Engineer: How does a small helical protein cover a surface rich in leucine, valine and phenylalanine while accommodating the arginine and lysine among them? That is the problem at this site on a DUF4166 domain-containing protein from Gammaproteobacteria.

The target sequence is: MDAVQTWFAAGFNQLHPMLQDLHRHGGQLHGQIDIQYGHGLAGLVGKRFAAKFGLPLSVSSTALDVHIHSDDQALYWQRTFAGATQRQSVFSPVGYWPAGYWLEKTGAVQLVLAVQVIDGGWHWQPLQCRLFGVRIPLFCMPQVRAYKSIENSQYRFYVGVSLPVLGFLFSYSGLLELI

The starting minibinder, with 66 residues and two helices, is: NEGLSVKEIKKHNNELLLELVPKFPAIVSLFIDYLLEGSDDEIDEIVAKTLTDTFTKNLEIFLAAQ

Analyst: Every structure and outcome here is a model's prediction, plausible but not confirmed by measurement. Each variant is built from the running best, initially the starting design, and compared with it.

Engineer: What happens with V6E in the first helix and T54V in the second?

Analyst: Predicted affinity decreases sharply, and the variant has no reliable bound position. The binder's Val6 normally rests against target Ala99, Tyr101 and Leu127, with a backbone hydrogen bond to Ala99, while its Thr54 only grazes the target's Pro164 loop. A charge may be poorly tolerated in valine's nonpolar surroundings, but either mutation could be responsible.

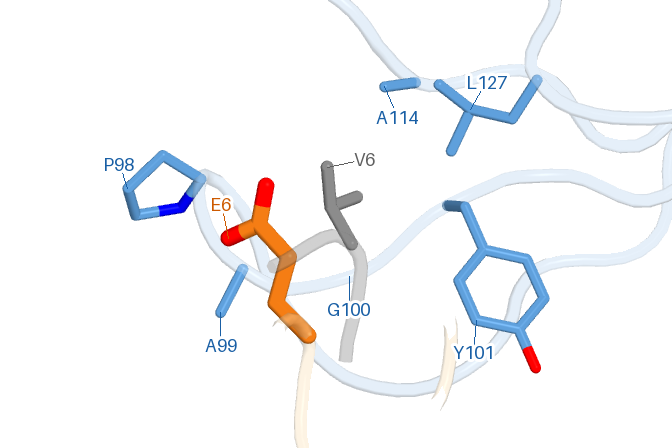
V6E laid onto the earlier pose near target Ala99, Tyr101 and Leu127, with the old side chain gray, the new one orange and target residues blue. Each close-up shows one of several predicted models, with close polar atoms joined by dashes; a bond that most other predictions lack is treated as absent in the text.

Engineer: And L4Y in the opening loop, with I9F in the first helix?

Analyst: This is expected to be a much weaker binder. The binder's Leu4 just brushes target Tyr101, whereas its Ile9 fits against Tyr101 and Leu127. Larger aromatic rings might crowd that patch, though the variant cannot be placed well enough to tell.

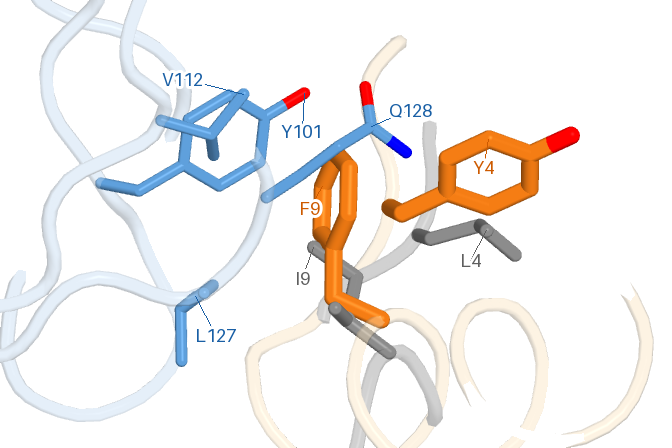
L4Y and I9F beside target Tyr101, Val112, Leu127 and Gln128.

Engineer: What about V47Y with T54V, both in the second helix?

Analyst: The predicted effect is strongly negative, with no trustworthy complex. The binder's Val47 nestles against Leu44, Val45 and Arg48 on a target helix, where tyrosine may be too bulky. However, T54V also accompanies V6E, so it could be a shared cause.

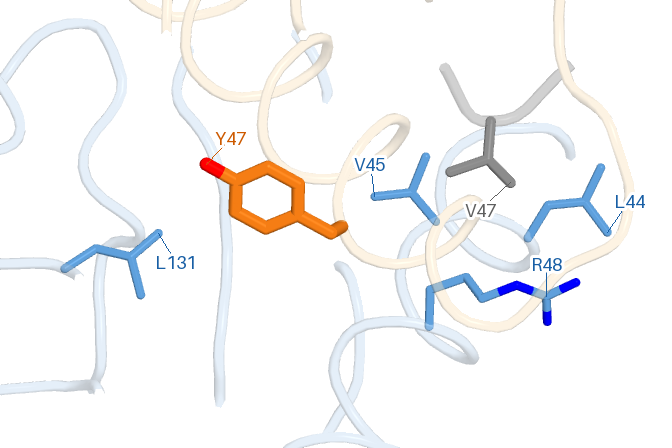
V47Y laid onto the earlier pose, with target Leu44, Val45 and Arg48.

Engineer: How does N58A fare, further along that helix?

Analyst: Predicted affinity is essentially unchanged, so the running best keeps Asn58. Alanine still touches target Phe139 but gives up the packing and hydrogen bond with Pro164. Elsewhere, binder Asn13 gains a hydrogen bond to the backbone of target Leu127, and binder Asp41 loses its salt bridge to Arg48. These changes may offset one another or simply matter little.

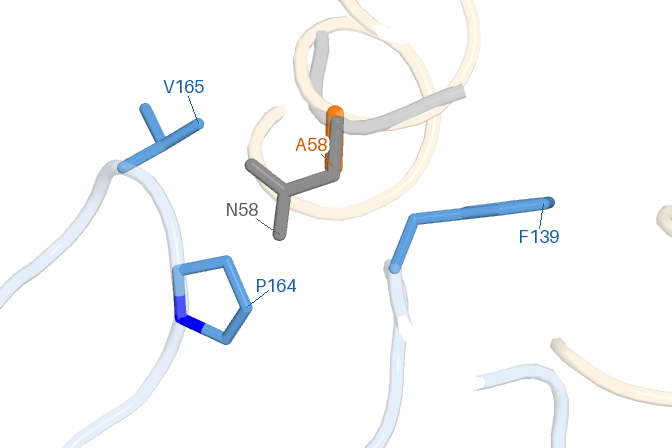
N58A with target Phe139, Pro164 and Val165.

Engineer: What does F55V do in the same helix?

Analyst: It causes a large decrease in predicted affinity. The binder's Phe55 lies against target Cys140 and Leu163, and with valine no dependable binding arrangement emerges. This mutation stands alone, so the loss belongs to it, probably because valine fills much less of that hydrophobic space.

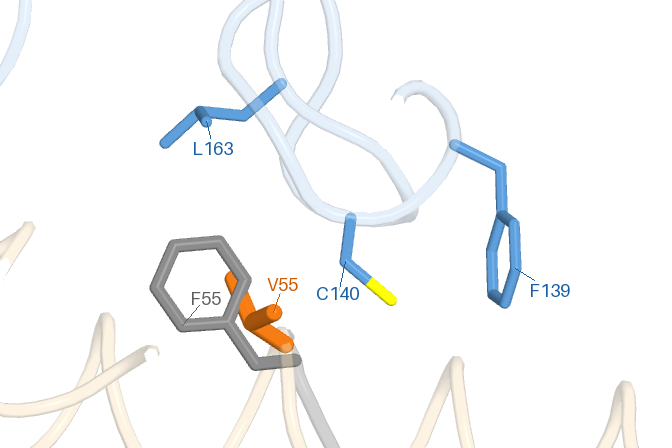
F55V beside target Phe139, Cys140 and Leu163.

Engineer: And T50Y, also in the second helix?

Analyst: A weaker binder is expected. The binder's Thr50 meets target Leu41, Val45 and Leu166, and tyrosine keeps the leucines but loses Val45. Nearby, binder Val47 loses touch with target Leu44 and Arg48, suggesting that the large ring props the helices apart.

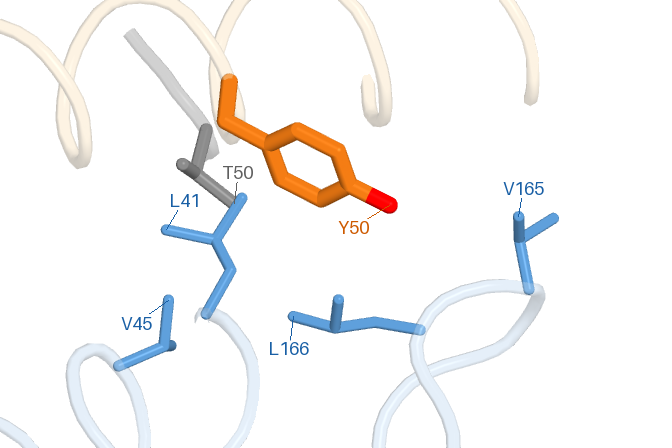
T50Y among target Leu41, Val45, Val165 and Leu166.

Engineer: What follows from F31I in the first helix?

Analyst: Predicted affinity increases, and this variant becomes the running best. The binder's Phe31 touches target Phe49, Leu131 and Pro142, whereas isoleucine meets Ile136 instead. Binder Leu17 now reaches target Phe139, and hydrogen bonds form from binder Asn13 to the Leu127 backbone and from the binder's Leu35 backbone to Arg48. The smaller side chain may let the helix settle more comfortably, even though binder Leu30 loses target Phe132 and binder Asp41 loses its salt bridge.

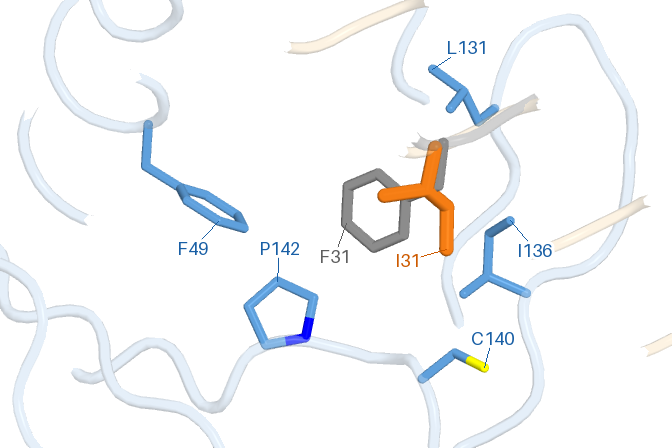
F31I with target Phe49, Leu131, Ile136 and Pro142.

Engineer: How about L30F, right next door?

Analyst: The predicted effect is neutral, and the mutation is not kept. Like the binder's Leu30, phenylalanine contacts target Leu131 and Val134, and it adds Phe132. Losses elsewhere may cancel that gain, as binder Tyr34 parts from target Val109 and binder Leu17 from Phe139.

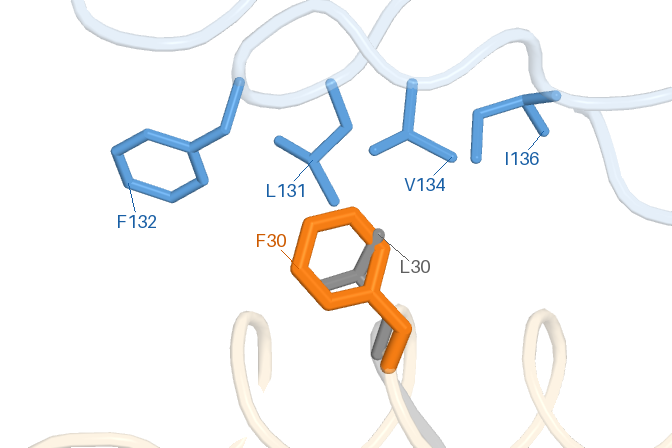
L30F near target Leu131, Phe132, Val134 and Ile136.

Engineer: And L36V, at the end of the first helix?

Analyst: Predicted affinity holds about level, so the running best retains Leu36. That leucine leans on target Arg48, while the shorter valine makes no lasting contact. Binder Leu35 trades its backbone hydrogen bond to Arg48 for packing against it, which may compensate.

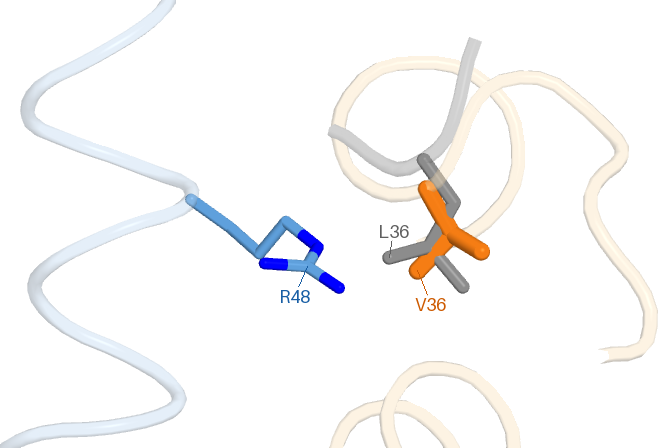
L36V beside target Arg48.

Engineer: What about K10E in the first helix with F55L in the second?

Analyst: The variant is expected to bind far more weakly, and its placement is uncertain. The binder's Lys10 lies along target Leu127, and glutamate shortens that side chain and reverses its charge. Leucine removes the ring facing target Cys140 and Leu163. The outcome echoes F55V, but the two mutations cannot be separated here.

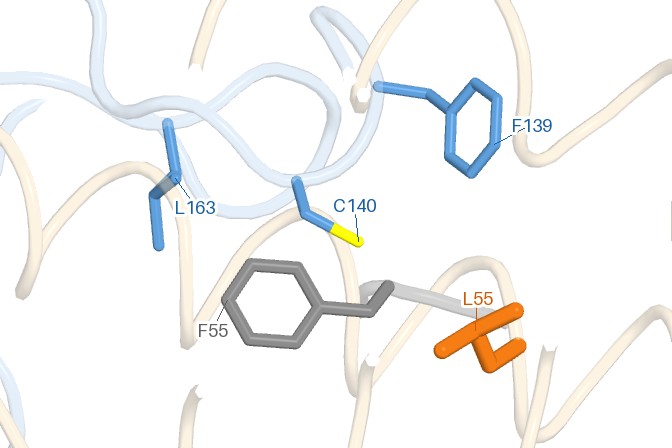
F55L laid onto the earlier pose, with target Phe139, Cys140 and Leu163.

Engineer: How do H12M and F24I fare together in the first helix?

Analyst: Predicted affinity falls steeply, leaving no convincing bound structure. The binder's His12 only skims target Gln128, but its Phe24 sits against Phe139 and Cys140. Losing that broad aromatic face seems the likelier cause, although methionine may contribute.

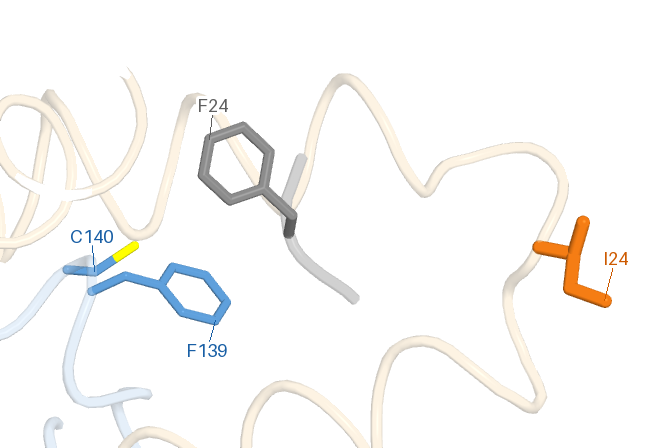
F24I laid onto the earlier pose beside target Phe139 and Cys140.

Engineer: And T54V paired with L59K in the second helix?

Analyst: The predicted effect is heavily negative, with no reliable docking. In the running best, Thr54 touches target Leu166 and Leu59 touches target Phe139. Lysine would bring a charge to a nonpolar contact, and valine removes threonine's hydroxyl. Each pairing with T54V fares badly, which casts suspicion on it without isolating it.

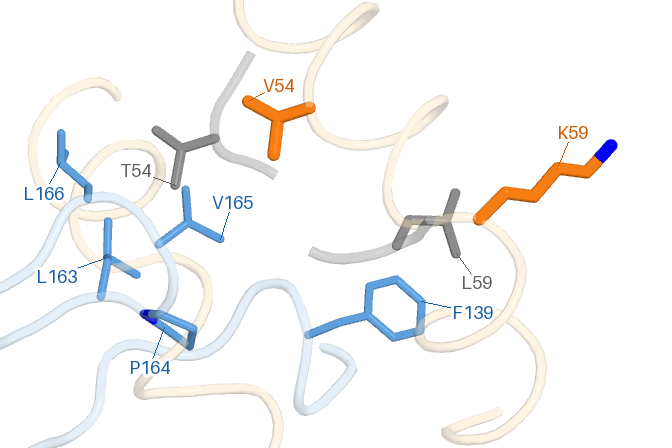
T54V and L59K laid onto the earlier pose near target Phe139, Leu163 and Leu166.

Engineer: What does L35P do, late in the first helix?

Analyst: A far weaker binder is predicted, one that cannot be positioned with confidence. The binder's Leu35 rests on target Phe49 and hydrogen bonds through its backbone to Arg48. Proline lacks the amide hydrogen that a helix uses, so it probably distorts this turn as well as removing leucine's packing.

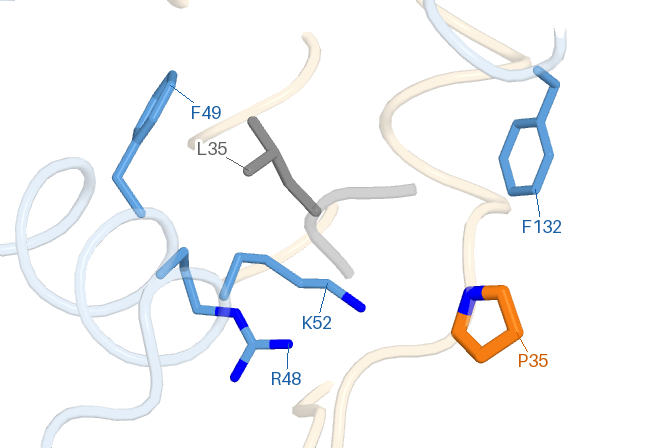
L35P laid onto the earlier pose, with target Arg48, Phe49 and Lys52.

Engineer: What about H12N with L17D, both in the first helix?

Analyst: The predicted effect is positive, and both join F31I in the running best. Binder Asp17 preserves leucine's contacts with target Pro137, Leu138 and Phe139, adding a salt bridge to Arg135 and a hydrogen bond to the Leu138 backbone. Binder Leu16 also reaches Arg135, while binder Leu35 loses its hydrogen bond to Arg48. Asn12 on the binder makes no persistent contact, so aspartate is the more plausible contributor, though it is not tested alone. A carboxylate can pair with both the charge and the backbone of this otherwise greasy loop.

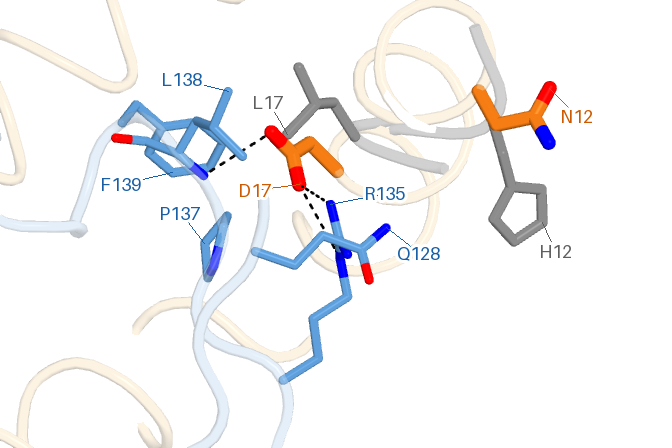
H12N and L17D with target Gln128, Arg135, Pro137, Leu138 and Phe139.

Engineer: And N13I in the same stretch?

Analyst: Predicted affinity decreases greatly, and no credible complex remains. The binder's Asn13 hydrogen bonds to target Gln128, Arg135 and the Leu127 backbone, and touches Leu138. Isoleucine's side chain cannot form hydrogen bonds, so it likely leaves those polar groups without a partner.

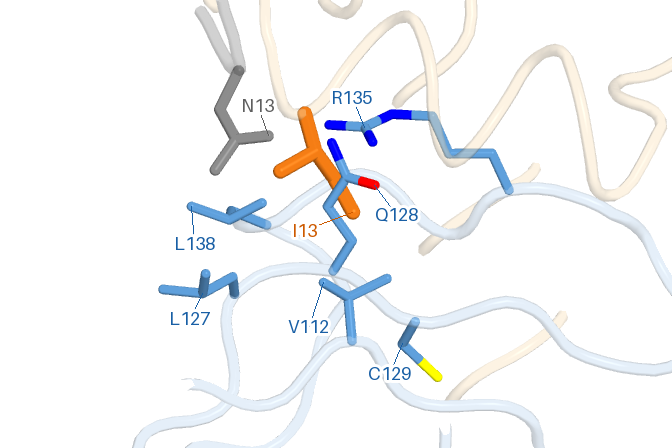
N13I laid onto the earlier pose among target Leu127, Gln128, Arg135 and Leu138.

Engineer: How does L35Y combine with F55V, one in each helix?

Analyst: The pair is expected to make a weaker binder and is not kept. Binder Tyr35 retains target Phe49 and adds Lys52, Met141 and Pro142, but binder Val55 holds Cys140 without reaching Leu163. Binder Asp17 also loses its packing and hydrogen bond with target Leu138. The decrease is milder than with F55V alone, which could reflect either the tyrosine or the mutations already carried forward.

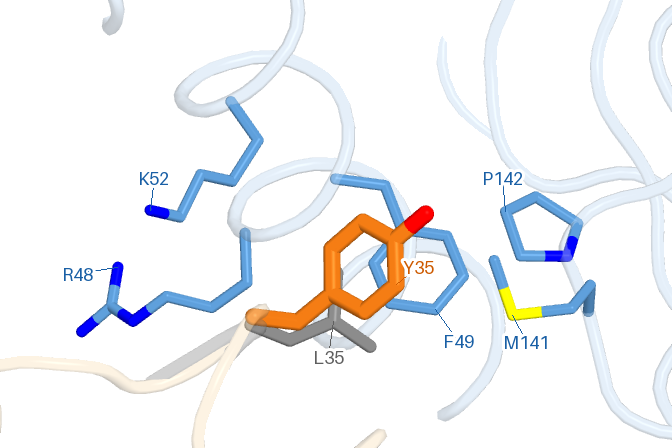
L35Y beside target Phe49, Lys52, Met141 and Pro142.

Engineer: What about S5I in the opening loop with V21E in the first helix?

Analyst: Predicted affinity drops markedly. The binder's Ser5 grazes target Ala99, whereas isoleucine settles against Tyr101. Binder Val21 brushes target Phe139, and glutamate there finds no stable partner. Binder Asn1 loses its hydrogen bonds to target Tyr101 and Gln128, and binder Val6 stops packing against Ala99. A disturbed amino terminus may explain the loss, but so may the new charge.

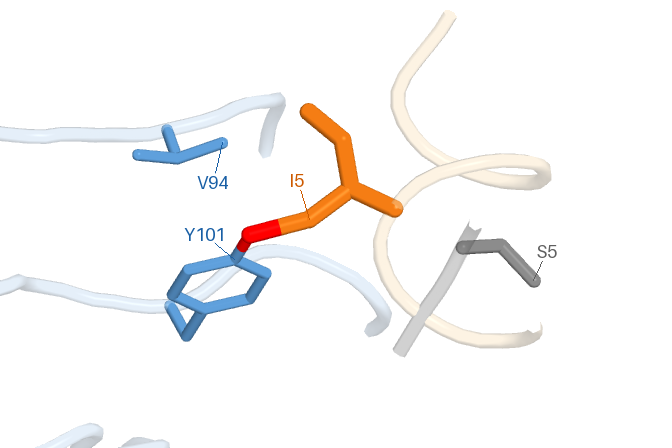
S5I near target Val94 and Tyr101, with the old binder laid onto the new pose.

Engineer: Which design comes out best overall?

Analyst: The one carrying H12N, L17D and F31I. It is expected to be a much stronger binder than the starting design, and its interface is modelled with confidence.

Its sequence is: NEGLSVKEIKKNNNELDLELVPKFPAIVSLIIDYLLEGSDDEIDEIVAKTLTDTFTKNLEIFLAAQ

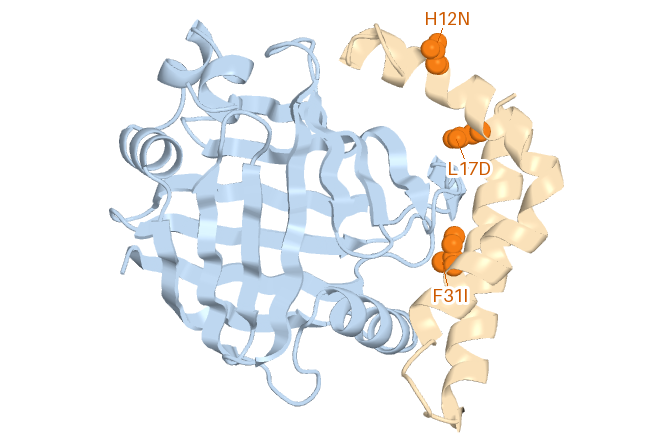
The whole final complex, with the target pale blue, the binder pale orange and the H12N, L17D and F31I side chains as orange spheres.

Engineer: So what does this target want from a binder?

Analyst: The predictions favor a largely hydrophobic face with precisely placed polar groups. On the binder's first helix, that means aliphatic Val6 and Ile9 by target Leu127, aromatic Phe24 by Phe139 and Cys140, and isoleucine over phenylalanine at position 31. On the second, it means compact Val47 and Thr50 against target Val45, and the ring of Phe55 spanning target Cys140 and Leu163. The polar anchors are the binder's Asn13 amide and Asp17 carboxylate, which engage target Arg135 and nearby backbone. Binder Asp41 and Asp44 also pair with target Arg48, and binder Tyr34 meets Lys52 and Phe132, though no variant tests them.

The evidence is clearest at binder positions 13, 31, 50 and 55, where single mutations change the outcome, while positions 30, 36 and 58 tolerate the substitutions tried. The predictions argue against making Asn13 hydrophobic, shrinking Phe55, putting a bulky ring at 50 or placing proline at 35. More tentatively, since those mutations come in pairs, they disfavor valine at 54, aromatic rings at 9 and 47, and new charges at 6, 21 and 59.